The target is a bacterial AlpA family transcriptional regulator: MTDTFLRLPKVKQRTGFGRSQIYLLIKQGKFPKQIHIGPNSVAWLDSEVSEWMKERIRLSRNNDTLGQG

We start from this nanobody, numbered straight along its chain: EVQLVESGGGLVQPGRSLTLSCAASGFTVRYRRVGWYRQAPGKQRELVAAIYFSNINYADSVKGRFTISRDNAKNSIYLQMNSLRPEDTALYYCARISILDPDGTPDVWGQGTQVTVSS

The predicted pose of the binder on its target:
Amino acid sequence: MTDTFLRLPKVKQRTGFGRSQIYLLIKQGKFPKQIHIGPNSVAWLDSEVSEWMKERIRLSRNNDTLGQG
Amino acid sequence: EVQLVESGGGLVQPGRSLTLSCAASGFTVRYRRVGWYRQAPGKQRELVAAIYFSNINYADSVKGRFTISRDNAKNSIYLQMNSLRPEDTALYYCARISILDPDGTPDVWGQGTQVTVSS
């Protein structure tokens, strides 16, 4: 099992969120927090972003709140 | 079937420590926002602590005294309660907290475990 550090551009690409939205969600406790990998460098764990995405999909499909007619 | 089962409550003297456990089934605690609420008699249920990935939040009344933690291998969360006070007396609930809801309303509750702090 191998994990990867994702920098912000990859996180934006994976999630479809912008920079401001990602950091707002982190502040709200609704997105995985970044890891400091150097004095001025941050990254996200690929596994955490991926599992966040899977759980959002699962909640959306099980909750049946989108498109409910 | 999604379940949360609390344990570890009891009667303790002020100033002592107690650890609560919550075993989860039907979902993975690593990837969900989960936490502890408490309800004292005649009061509203209040958030005590929550954990989501590396994000941890505490109620002001328990900061420095209580520590939430997570064991991914056992799919469980814990609440270490130190320096207990009589006002910590409450029914403590483990809860899974929705991340879709802006208010963070729990969508799964355990049955609760009683903590009583008295001389």

Every structure and binding effect described here is a computational prediction, not a measurement.

Our first mutant is N55→E, in the binder's CDR2, and its predicted affinity is a decline from the starting design. A neutral amide becomes a longer, negatively charged side chain. Neither version can be placed reliably on the target, so contacts cannot tell us why it suffers.

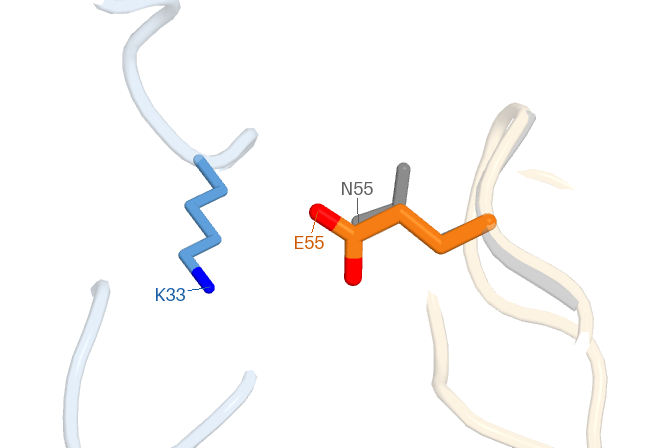
N55→E near target K33, with the old binder laid onto the new pose, the old side chain gray, the new one orange and the target blue. Throughout, dashed lines are the polar contacts of just the one model drawn; the discussion ignores those that don't recur across predictions.

With F53→R in place, also in CDR2, the binder is predicted to underperform the current lead, still our starting design. An aromatic ring gives way to a positive charge, but again there is no trustworthy structure to interpret.

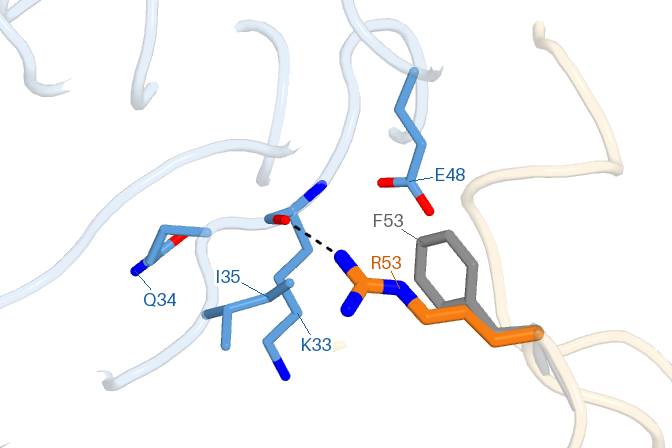
F53→R near target K33, Q34, I35 and E48, with the old binder laid onto the new pose.

In silico, the affinity of the CDR3 mutant I99→V declines relative to the current lead. The side chain is one carbon smaller, and the binding geometry remains too uncertain to explain the loss.

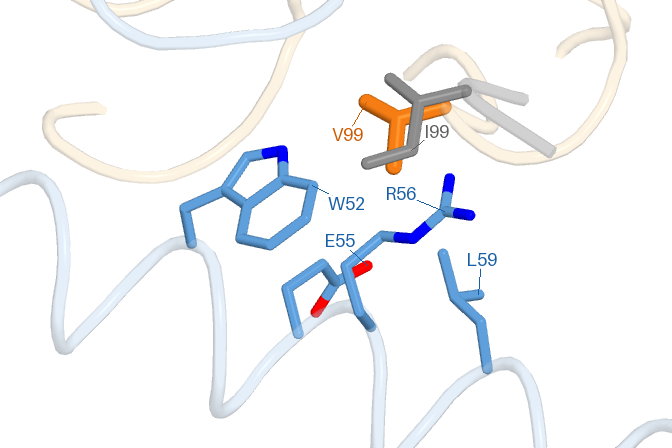
I99→V with target W52, E55, R56 and L59.

Next door, S98→N is flagged for a predicted affinity gain and becomes the current lead. The nanobody now settles into a well-defined position, with its N98 against L59 in a target helix. The larger amide may reach a surface that serine cannot, though this contact alone hardly explains why the whole complex settles.

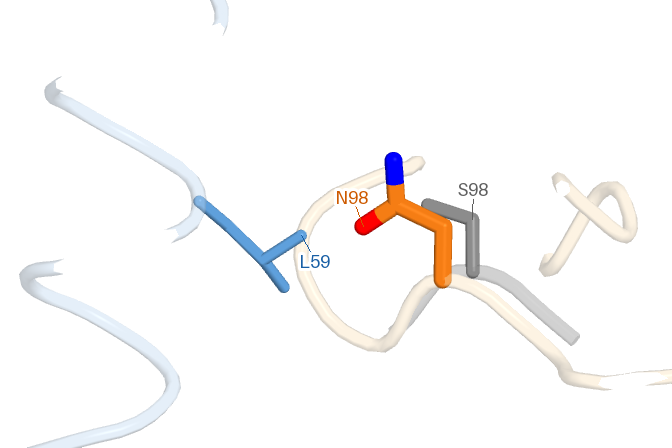
S98→N beside target L59.

We return to F53→R, now alongside N98, and the prediction is a steep decline from the current lead. The binder's F53 lies against target P32, E48 and E51, and with arginine the placement becomes uncertain. Those glutamates might seem to invite a positive charge, but the patch apparently prefers a flat ring against its proline and side-chain carbons.

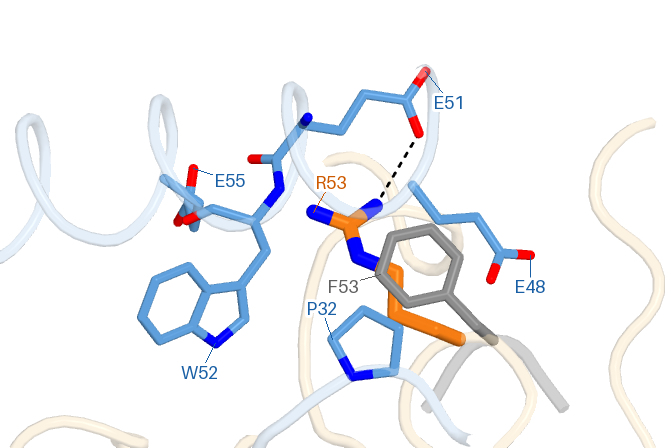
F53→R with target P32, E48, E51, W52 and E55.

With F53→A instead, the modelled binder falls far short of the current lead. Alanine removes the ring that covered target P32, E48 and E51, and no dependable pose survives. Since this mutation adds no charge, losing the ring is a plausible cause of both setbacks.

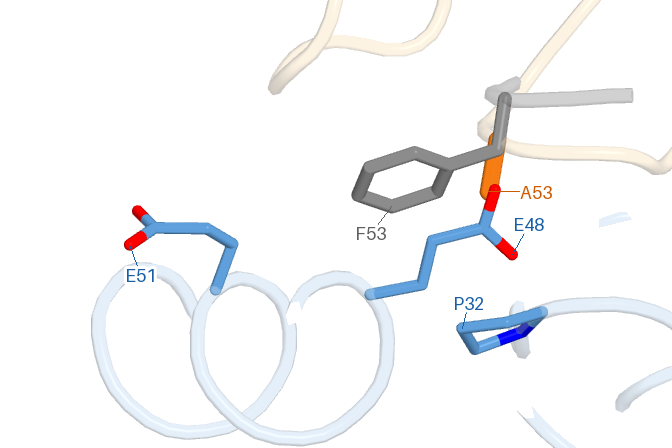
F53→A with target P32, E48 and E51.

In CDR1, the computed affinity of Y31→K improves over the current lead, so we carry it forward with N98. Tyrosine simply rests against target E51. Lysine keeps that contact and adds a salt bridge to the same glutamate, which probably accounts for the gain.

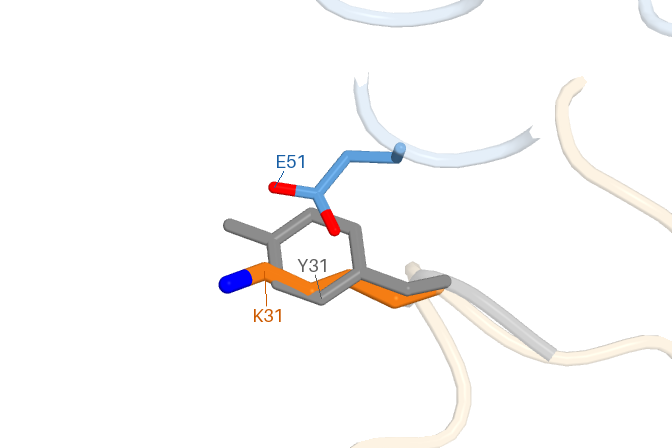
Y31→K beside target E51.

Back in CDR3, N98→I is flagged as making little difference to predicted affinity, and we keep asparagine. Isoleucine touches target L59 just as asparagine does, while the binder's L100 loses contact with target S60. Reaching L59 may matter more here than polarity.

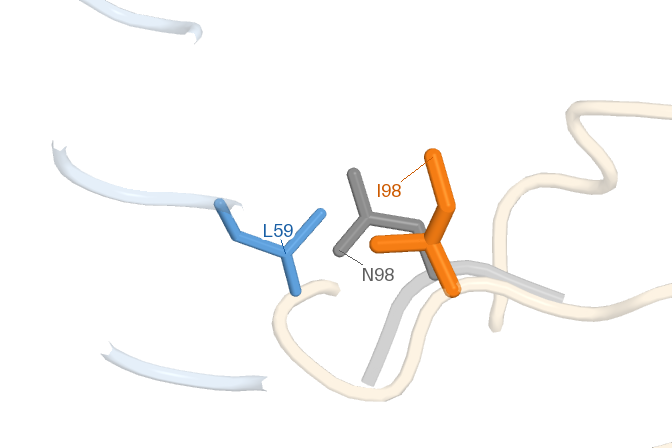
N98→I beside target L59.

For L100→M, in the same loop, the prediction shows no real departure from the current lead. Both side chains lie against target R56, L59 and S60, so flexible methionine seems to offer nothing new. Leucine stays.

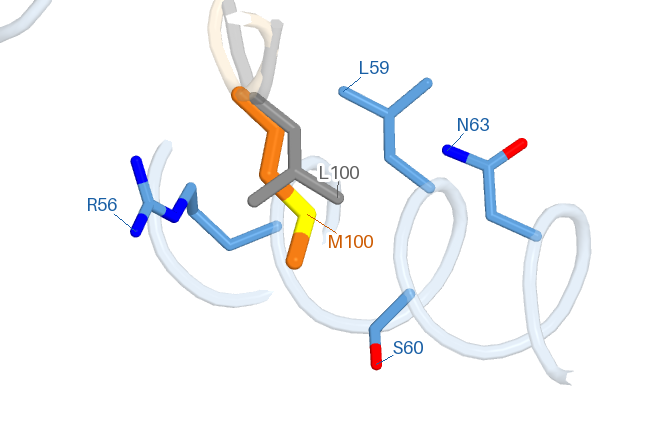
L100→M with target R56, L59, S60 and N63.

With Y52→S in CDR2, the binder is expected to bind far more weakly than the current lead. Its tyrosine nestles against target K30, F31 and W52, and with serine the complex is no longer well defined. A small hydroxyl side chain presumably cannot replace a broad ring on this partly aromatic surface.

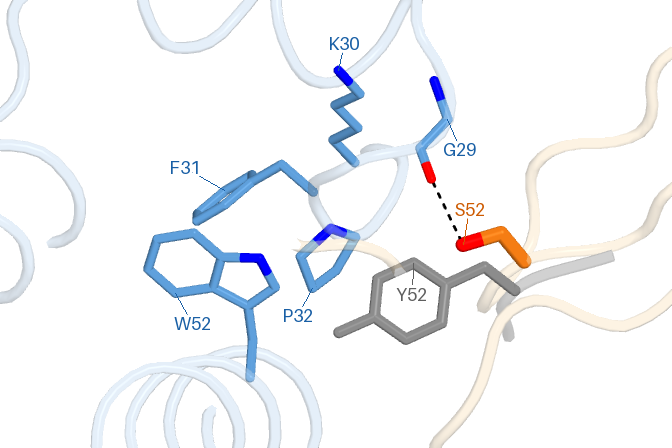
Binder Y52→S with target G29, K30, F31, P32 and W52.

In silico, the affinity of K31→R in CDR1 drops far below that of the current lead. The charge is unchanged, yet the salt bridge to target E51 disappears, and arginine only grazes target E51, K54 and E55. Elsewhere, binder I99 gains contact with target K30 and binder L100 loses target S60. The bulkier charged tip apparently fits poorly where lysine's fits well.

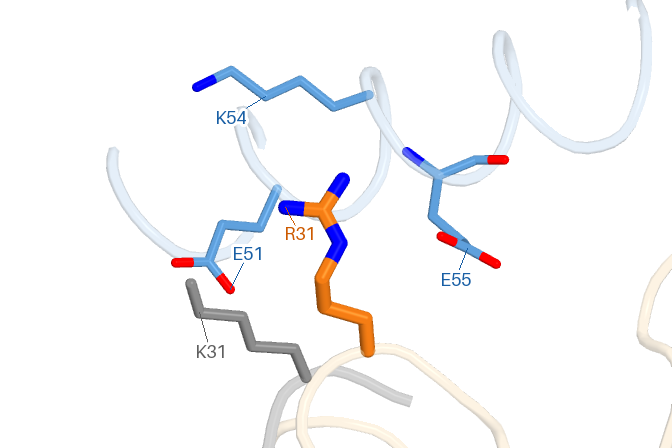
K31→R with target E51, K54 and E55.

The CDR2 mutation N55→S is flagged for a large predicted affinity loss. In the current lead, N55 hydrogen-bonds to the backbone of target I26 and F31 and leans on target K33. Serine leaves the binder without a reliable placement, perhaps because it is too short to span those backbone groups.

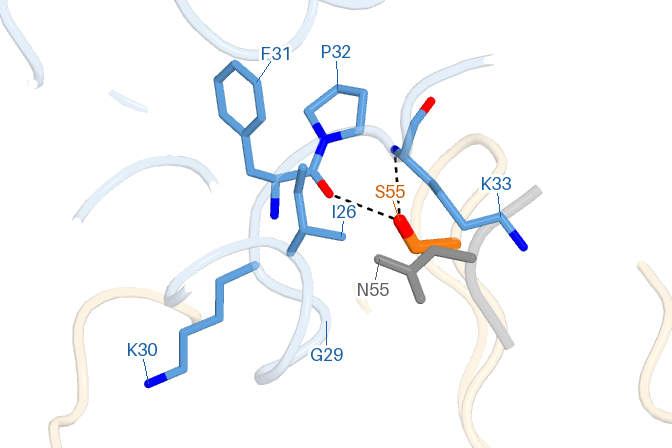
N55→S with target I26, F31, K33 and their neighbours.

For L100→A in CDR3, the prediction is an improvement over the current lead, and alanine joins K31 and N98. It retains contact with target R56 and L59 while giving up S60. Less bulk may let the loop sit more comfortably against the helix, although the contacts themselves show no obvious gain.

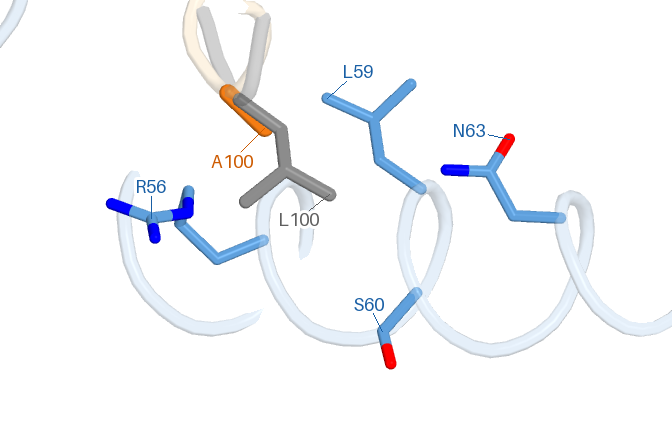
L100→A with target R56, L59, S60 and N63.

With N55→Q in CDR2, the modelled binder greatly underperforms the current lead. Glutamine still touches target K33, but the hydrogen bonds to the backbone of I26 and F31 vanish, as does the bond from binder R33 to the backbone of target Q28. The amide is the same, only one carbon farther out, which suggests that exact reach matters.

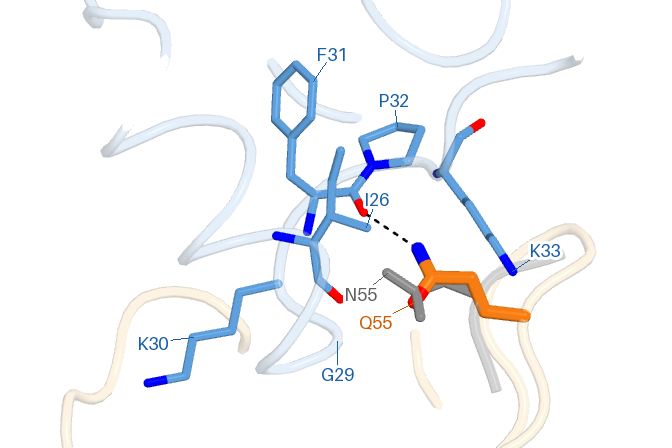
N55→Q with target I26, F31, K33 and their neighbours.

The computed affinity of Y52→W, in the same loop, declines sharply relative to the current lead. Tyrosine's fit against target K30, F31 and W52 gives way to an uncertain pose. Taken with the serine mutant, this suggests that the site needs a ring of about tyrosine's size and shape.

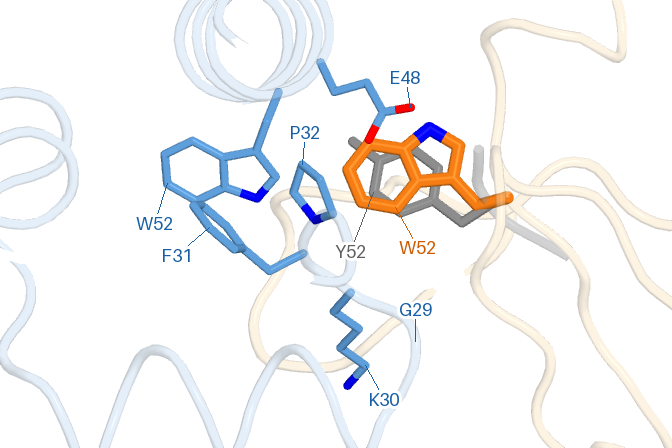
Binder Y52→W with target K30, F31, W52 and nearby residues.

In CDR3, I99→M is flagged for a predicted affinity loss. Isoleucine sits against target E55 and R56, whereas methionine keeps E55 and trades its packing against R56 for a backbone hydrogen bond. Binder Y52 picks up target P32, but binder N98 loses target L59 and binder A100 loses target R56. Isoleucine may therefore help hold its neighbours against the helix.

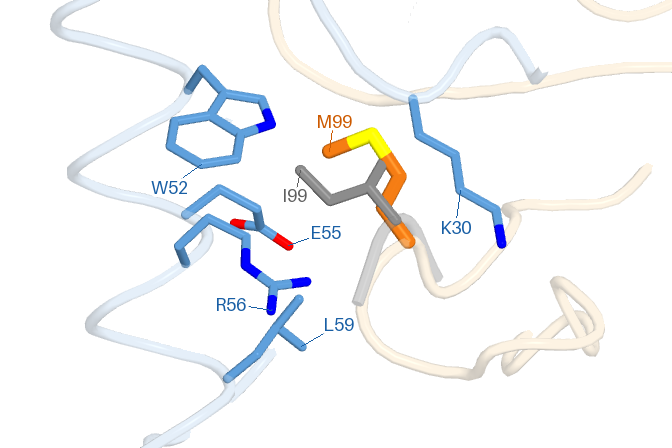
I99→M with target K30, W52, E55, R56 and L59.

For K31→Y, which restores the original CDR1 residue, the prediction is a decline from the current lead. Contact with target E51 remains but the salt bridge goes, supporting the idea that this charge pair is lysine's advantage.

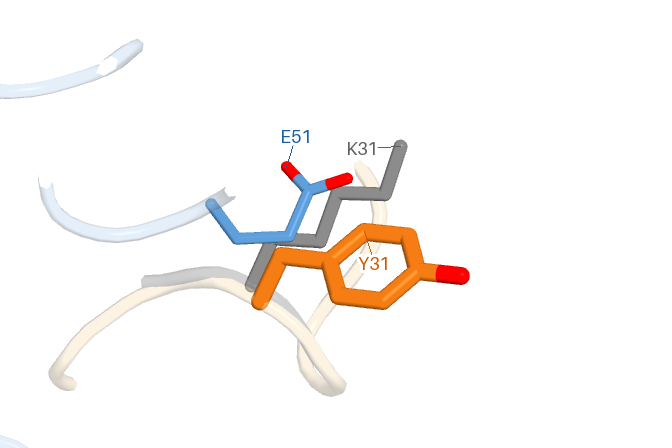
K31→Y beside target E51.

With R32→S in CDR1, the binder is predicted to roughly match the current lead, and we keep arginine. Serine makes no lasting contact with the target. Arginine touches target E55 and forms a salt bridge with it, but also sits near the positive target R58, so attraction and repulsion may largely cancel.

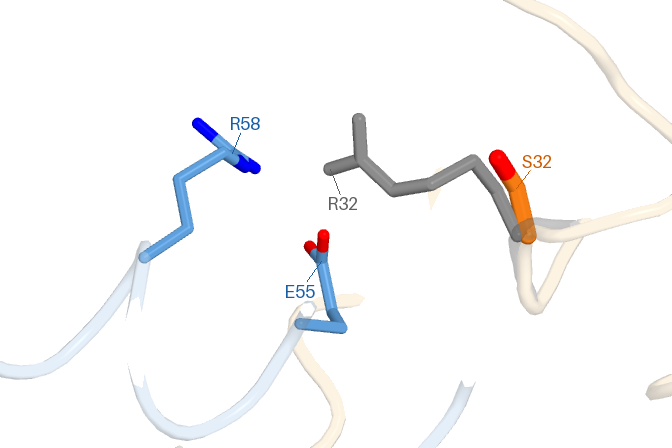
R32→S with target E55 and R58.

The best design overall carries Y31→K, S98→N and L100→A. It has a confidently modelled interface and is predicted to bind far better than the start.

Its sequence is: EVQLVESGGGLVQPGRSLTLSCAASGFTVRKRRVGWYRQAPGKQRELVAAIYFSNINYADSVKGRFTISRDNAKNSIYLQMNSLRPEDTALYYCARINIADPDGTPDVWGQGTQVTVSS

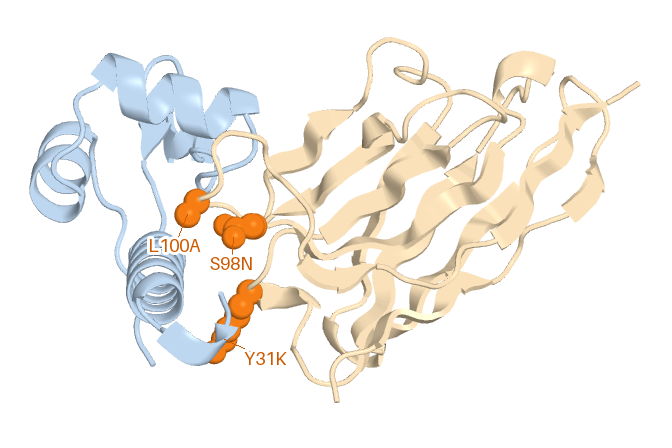
The final complex, with the target pale blue, the binder pale orange and the side chains that differ from the start as orange spheres.

So what does this target want from a binder? In CDR2, the predictions favor a close fit to the target's G29 to K33 loop and the adjoining helices. That means tyrosine at binder position 52 against target K30, F31 and W52, phenylalanine at 53 against target P32, E48 and E51, and asparagine at 55 to reach the target backbone. Binder R33, N57, D101 and P102 add hydrogen bonds along target K27 to K30, though no mutant tests them.

Along the target helix running from E48 to L59, the predictions favor lysine at binder position 31 to pair with target E51. In CDR3, they favor a side chain at 98 that reaches target L59, with asparagine and isoleucine faring alike, then isoleucine at 99 and a small alanine at 100. The salt bridge from binder R32 appears dispensable.

They argue against removing either of those CDR2 rings, enlarging the one at 52, or changing the reach of binder N55. They also warn against trusting a mutation because it looks conservative: K31→R, N55→Q and Y52→W all preserve the type of side chain, and all bring large predicted losses in binding.